# Nanobody recognition of an antibiotic biosynthesis monooxygenase

The target was an antibiotic biosynthesis monooxygenase from Gammaproteobacteria.

Target sequence: MAKVVLKGHIIIPKTNRQVILDELKKHIDLTRQESGCLIFQITQDNSDADKFWVYEEFVNKEAFDLHQARVHLSDWGRVSCGVQRYYEPLIVVD

Starting nanobody: EVQLVESGGGLVQPGGSLTLSCAASGFTGSTSIWAWYRQAPGKKRELVAAITKSGYQLYMDSVKGRFTISRDNAKNSVYLQMNSLRAEDTAVYYCARFDFGPYFEFSWGQGTLVTVSS

Structure prediction before any mutation:
Amino acid sequence: MAKVVLKGHIIIPKTNRQVILDELKKHIDLTRQESGCLIFQITQDNSDADKFWVYEEFVNKEAFDLHQARVHLSDWGRVSCGVQRYYEPLIVVD
Amino acid sequence: EVQLVESGGGLVQPGGSLTLSCAASGFTGSTSIWAWYRQAPGKKRELVAAITKSGYQLYMDSVKGRFTISRDNAKNSVYLQMNSLRAEDTAVYYCARFDFGPYFEFSWGQGTLVTVSS
């Protein structure tokens, strides 16, 4: 089963940003508690306060799909609907 | 219309075991992911465990090593074996199914109560 990597960035709008950031902290903690999560990093850009770099690794595609299912129903999923997501295609690492 | 029916909840002493079951009716397709969630009084519903069609299992830290999720694709069913139960496991347990086809679909069950108390 090949490791998968998701990377890119998101734009968190200034409107509602604090609510989104508070949920992001919980989202990161819960994601790192998933048995299939290897790395989960979200870091604010040094120059653009709206921009956050995203780097995620999961043990395989199935672990990633399970993560996406949890996100869909999570408070993060609900409050982050206004967040713009700019990801590279999912990378499969042999 | 899809209906998910949980069963197997009840009152159990700390350290005990319980098996939850959930079956889908009114749906004849396949389920990509089965999951169990729980909601304790005054708390938000949280993921407990999930299982893919191929049998890959995910557990959240709070139940890892104590709970085992399994599925029977022929019966459109998912199970949760809960061992070494603790008071903090007291919650309404919900099954959920997810399908990552061209259109994302999901369904919740109505829940089954698990009470862990002496």
């Amino acid at each position: 089963m090949a490791k998968v990597v998701l990377k890119g960035h998101i734009i968190i709008p200034k409107t509602n940003r604090q609510v989104i950031l508070d949920e992001l902290k919980k989202h990161i903690d819960l994601t790192r508690q998933e048995s299939g999560c290897l790395i989960f990093q979200i870091t604010q850009d040094n120059s653009d306060a709206d921009k956050f770099w995203v780097y995620e690794e999961f043990v395989n595609k199935e672990a990633f799909d399970l993560h996406q299912a949890r996100v869909h129903l999570s408070d993060w999923g609900r409050v982050s609907c206004g967040v713009q997501r700019y990801y590279e295609p999912l990378i499969v690492v042999d | 219309e899809v209906q998910l029916v949980e069963s197997g909840g009840g009152l159990v002493q700390p350290g005990g075991s319980l098996t939850l079951s959930c079956a889908a009716s009114g749906f004849t397709g396949s389920t990509s992911i089965w999951a169990w969630y729980r909601q304790a009084p005054g708390k938000k519903r949280e993921l407990v465990a999930a299982i893919t069609k191929s049998g890959y299992q995910l557990y959240m830290d709070s139940v890892k090593g104590r709970f085992t999720i399994s599925r029977d694709n022929a019966k459109n069913s998912v199970y949760l074996q809960m061992n070494s139960l603790r008071a903090e496991d007291t919650a309404v347990y919900y099954c959920a199914r997810f399908d990552f086809g061209p259109y994302f679909e999901f369904s919740w069950g109505q829940g089954t109560l698990v009470t862990v108390s002496s």

All structures and binding changes described here came from computational prediction, and none was measured.

## 1. p.Phe106Gly

Phe106, in the starting binder's CDR3, rested against target Leu73. With glycine there, predicted binding was essentially unchanged, and the starting design remained the current lead. Gly106 made no lasting contact, but new hydrogen bonds from the binder's framework to target Ala69 and Arg78 may have compensated.

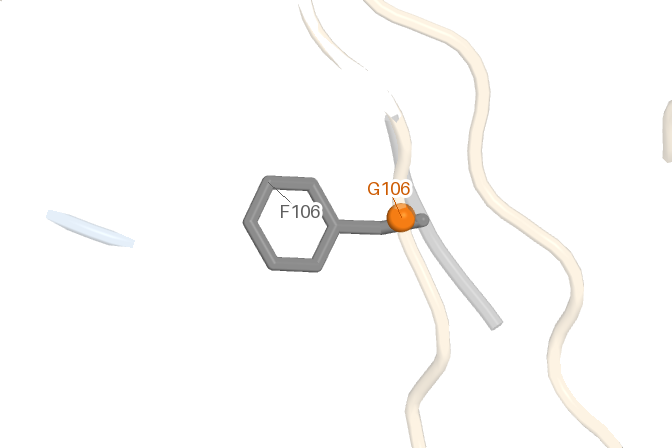
Close-up of p.Phe106Gly, with old in gray and new in orange; target residues, blue in other close-ups, are too distant to appear. Here and below, any dashes link polar atoms that lie close in one sampled model; the text counts only contacts that most of the models share.

## 2. p.Phe98Lys

Lysine replaced CDR3 Phe98, which lay against target Ala69 and Leu73. This variant scored below the current lead. The binder shifted, and Lys98 lost both contacts and sat near target Lys61. Lost nonpolar packing and repulsion between positive charges probably both contributed.

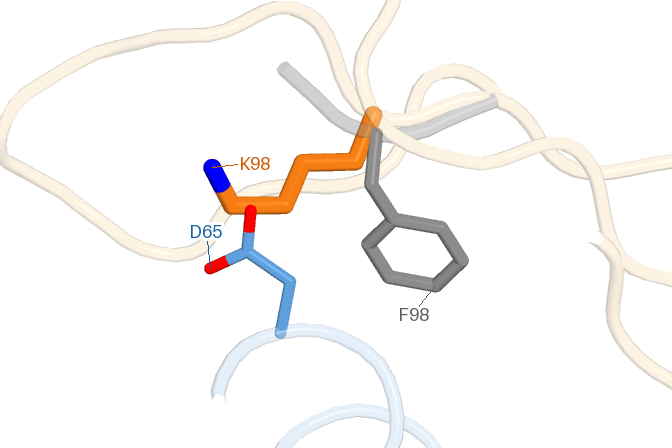
The p.Phe98Lys replacement near target Asp65, with the old binder overlaid on the new pose.

## 3. p.Thr52Tyr

Thr52 of CDR2 hydrogen-bonded to target Glu62 and packed against both Glu62 and Leu66. Tyrosine in its place brought a large predicted loss. The binder could no longer be placed reliably, perhaps because the long phenolic side chain fitted poorly against this target helix.

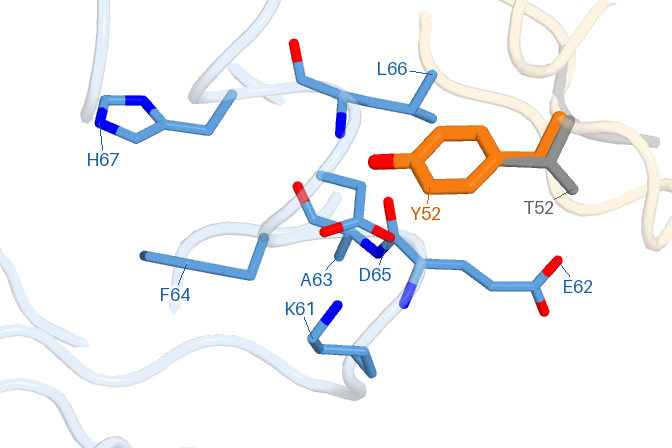
The p.Thr52Tyr variant laid onto the earlier pose, beside target residues Lys61 through His67.

## 4. p.Ala50Val

Ala50 in CDR2 touched target Leu66. Its replacement by valine was predicted to destabilize the complex severely. No dependable binding arrangement emerged, suggesting that there was too little room for even two extra methyl groups.

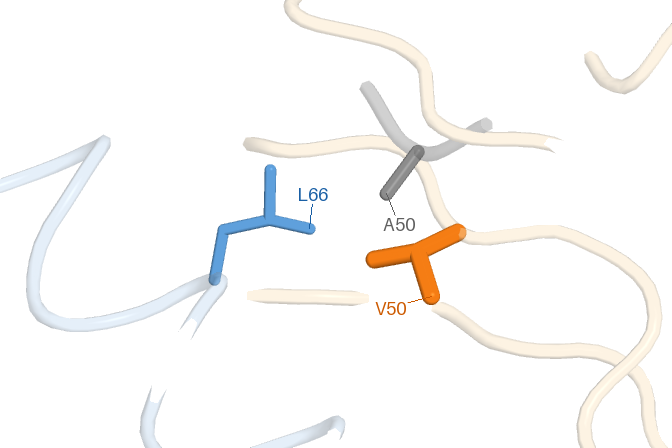
The p.Ala50Val replacement with target Leu66.

## 5. p.Thr52Met

Methionine took the place of binder Thr52, the neighbor of target Glu62 and Leu66. The variant scored far below the current lead, and its position on the target was uncertain. Although flexible, methionine cannot donate a side-chain hydrogen bond, and its long nonpolar chain may have been ill suited to a site beside glutamate.

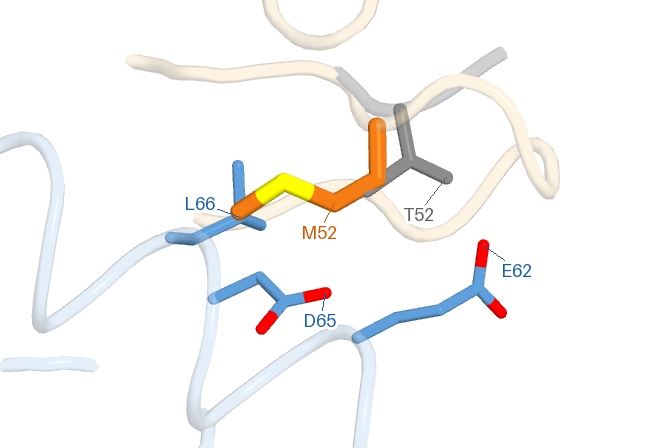
The p.Thr52Met variant laid onto the earlier pose, with target Glu62, Asp65 and Leu66.

## 6. p.Phe106Tyr

This replacement added a hydroxyl to binder Phe106, whose ring contacted target Leu73. Predicted binding was improved, and the variant became the current lead. Tyr106 kept the Leu73 contact and showed no new hydrogen bond to the target, so the contacts did not explain the gain.

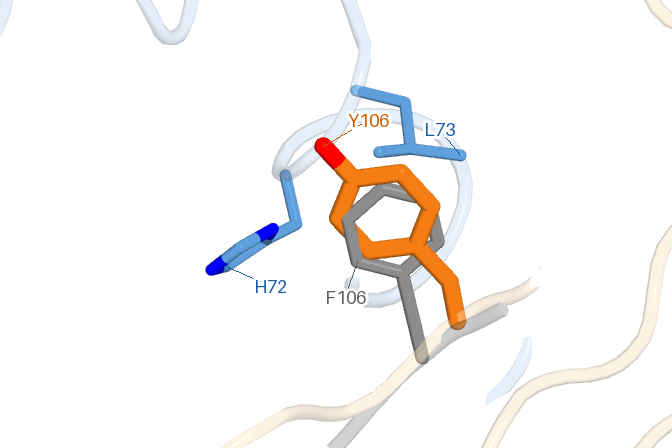
The p.Phe106Tyr replacement beside target His72 and Leu73.

## 7. p.Leu58Ile

CDR2 Leu58, nestled against target Glu34 and Leu66, was exchanged for its isomer isoleucine. Predicted binding was sharply reduced, leaving no well-defined complex. Isoleucine branches closer to the backbone than leucine, so the site probably depended on shape as well as hydrophobicity.

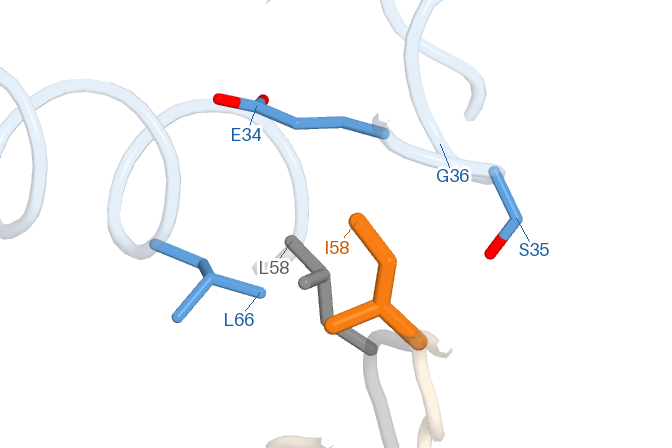
The p.Leu58Ile replacement among target Glu34, Ser35, Gly36 and Leu66.

## 8. p.Ala50Trp

Tryptophan replaced binder Ala50, whose methyl group met target Leu66. A large predicted loss followed. The binder's placement was unresolved, plausibly because the indole needed space already occupied by the target helix.

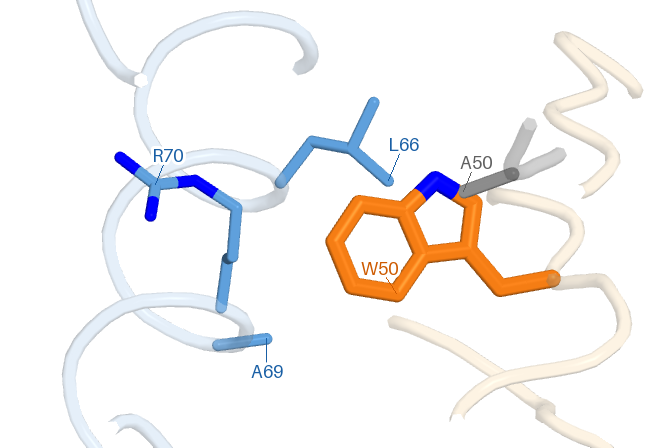
The p.Ala50Trp replacement with target Leu66, Ala69 and Arg70.

## 9. p.Phe98Val

In the current lead, Phe98 leaned on target Leu73. Valine at this position was predicted to diminish binding greatly. Val98 only grazed target Ala69, while binder Tyr56 traded packing on target Val59 and Glu62 for hydrogen bonds to Ser35 and Gly36. A nonpolar side chain was apparently insufficient without the ring's reach and breadth.

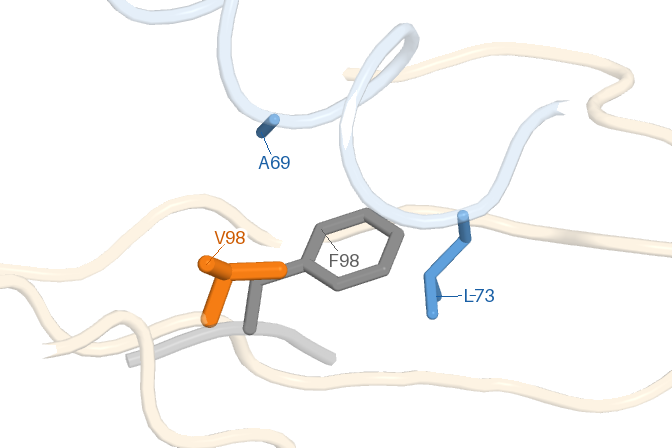
The p.Phe98Val replacement with target Ala69 and Leu73.

## 10. p.Leu58Phe

Binder Leu58, in contact with target Glu34 and Leu66, became phenylalanine. The variant scored far below the current lead. Phe58 touched target Leu66 and Arg70 but not Glu34, and the binder moved, parting its Ala50 from target Leu66. The larger ring seemed to fit only at the expense of neighboring contacts.

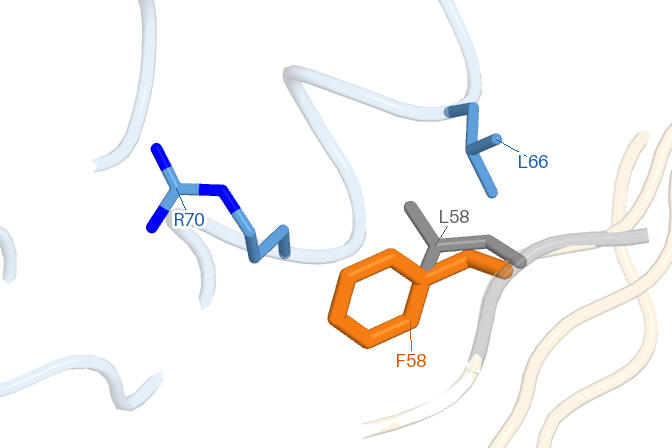
The p.Leu58Phe replacement near target Leu66 and Arg70, with the old binder overlaid on the new pose.

## 11. p.Tyr56Arg

Tyr56 of CDR2 spread across target Val59, Glu62, Ala63 and Leu66. With arginine instead, predicted binding was reduced. In a shifted pose, Arg56 hydrogen-bonded to target Ser35 and still touched Ala63 and Leu66, but lost Val59 and Glu62. The new bond probably could not repay the loss of the ring's broad packing surface.

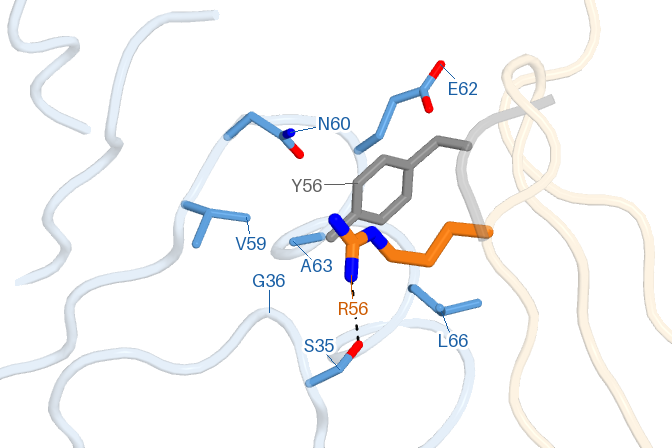
The p.Tyr56Arg replacement with target residues including Ser35, Val59, Glu62, Ala63 and Leu66.

## 12. p.Ala50Leu

Leucine was substituted for binder Ala50, which abutted target Leu66. The replacement was predicted to destabilize the complex greatly, and no trustworthy binding geometry remained. Together with valine and tryptophan, leucine pointed to a tight size limit at this position.

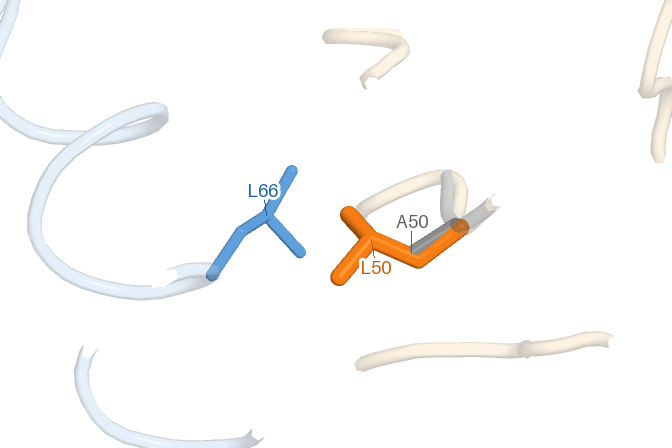
The p.Ala50Leu variant laid onto the earlier pose, next to target Leu66.

## 13. p.Gly29Phe

Gly29 in CDR1 had no persistent contact with the target. Phenylalanine there was predicted to boost binding, and it joined Tyr106 in the current lead. Phe29 made no lasting contact either, leaving the gain unexplained. Replacing a flexible glycine may have restricted the loop's conformation.

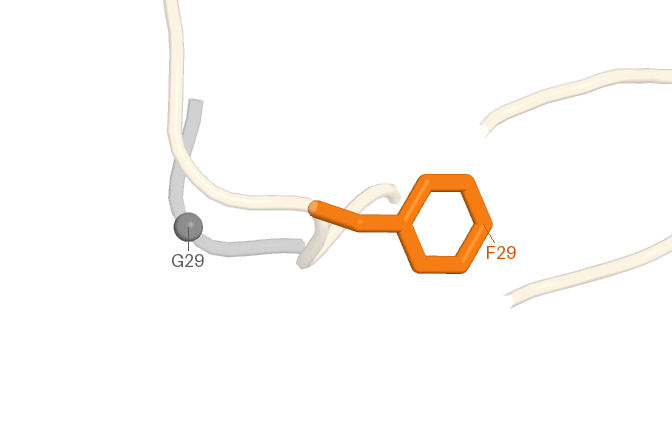
The p.Gly29Phe replacement, with the old binder overlaid on the new pose and no target residue near enough to draw.

## 14. p.Thr52Ser

Serine removed a methyl group from binder Thr52, which hydrogen-bonded to target Glu62 and also touched Leu66. The variant scored above the current lead and succeeded it. Ser52 retained only packing against Glu62, while binder Phe100 gained contact with target His72. The smaller residue may have let the interface settle more favorably.

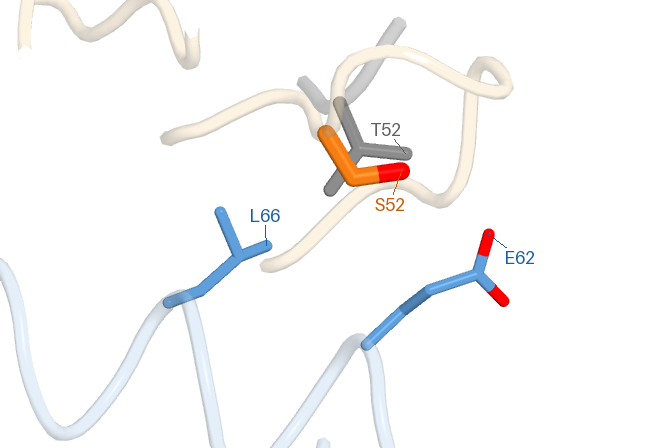
The p.Thr52Ser replacement with target Glu62 and Leu66.

## 15. p.Ser52His

The binder's new Ser52, lying against target Glu62, was changed to histidine. Predicted binding was about the same, so the current lead kept serine. His52 packed against target Glu62 and Asp65 and hydrogen-bonded to Asp65, while binder Ser54 lost its bond to Glu62. Size alone therefore seemed not to explain the tyrosine and methionine results: a compact polar ring able to engage an acidic neighbor was accommodated.

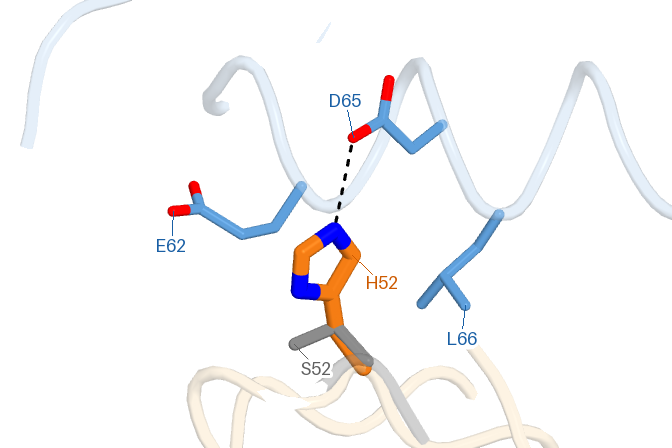
The p.Ser52His replacement with target Glu62, Asp65 and Leu66.

## 16. p.Ser54Arg

Arginine replaced CDR2 Ser54, a hydrogen-bond partner of target Glu62. The variant scored roughly level with the current lead and was not carried forward. Arg54 lay against Glu62 without forming a salt bridge, and this packing may have offset the lost hydrogen bond.

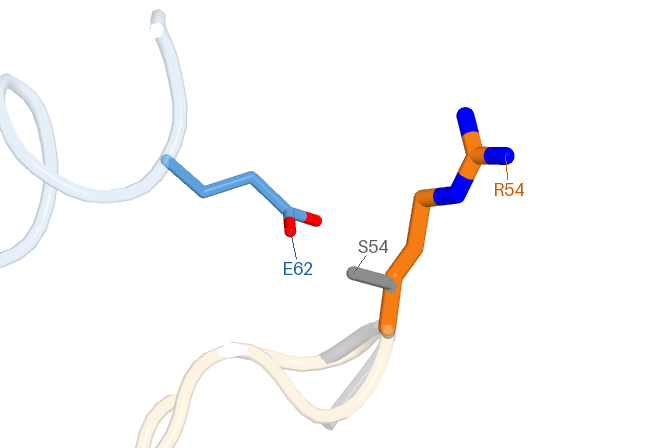
The p.Ser54Arg replacement beside target Glu62.

## What the predictions favored

The best design carried p.Gly29Phe/p.Thr52Ser/p.Phe106Tyr and scored far above the starting nanobody.

Final sequence: EVQLVESGGGLVQPGGSLTLSCAASGFTFSTSIWAWYRQAPGKKRELVAAISKSGYQLYMDSVKGRFTISRDNAKNSVYLQMNSLRAEDTAVYYCARFDFGPYFEYSWGQGTLVTVSS

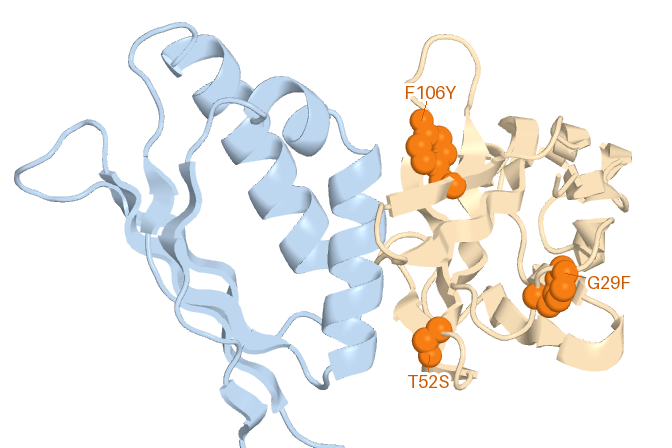
The final complex, with the target pale blue, the binder pale orange and the side chains from p.Gly29Phe/p.Thr52Ser/p.Phe106Tyr as orange spheres.

The predictions favored a close fit of CDR2 around target Glu62 and Leu66. This meant a small alanine at binder position 50, a broad tyrosine ring at 56 and leucine's particular shape at 58. Position 52 did best with a compact polar residue, serine or histidine, whereas 54 accepted either serine or arginine.

Farther along the target, Ala69, His72 and Leu73 were covered by the binder's aromatic Phe98, Phe100, Phe104, Tyr106 and Trp108. The ring at 98 appeared important. The ring at 106 was dispensable, although tyrosine scored best there. Outside the contact surface, phenylalanine was preferred to glycine at binder position 29.

Other modelled contacts were never tested by replacement. They included a salt bridge from binder Lys44 to target Asp75, and backbone hydrogen bonds from binder Tyr59 and Asp61 to target Ser35 and Gln33, respectively.

In the binder, the predictions argued against enlarging Ala50, placing tyrosine or methionine at 52, exchanging Leu58 for isoleucine or phenylalanine, and giving up the rings at 56 and 98. Even conservative replacements brought large predicted losses at positions 50 and 58, both of which met target Leu66.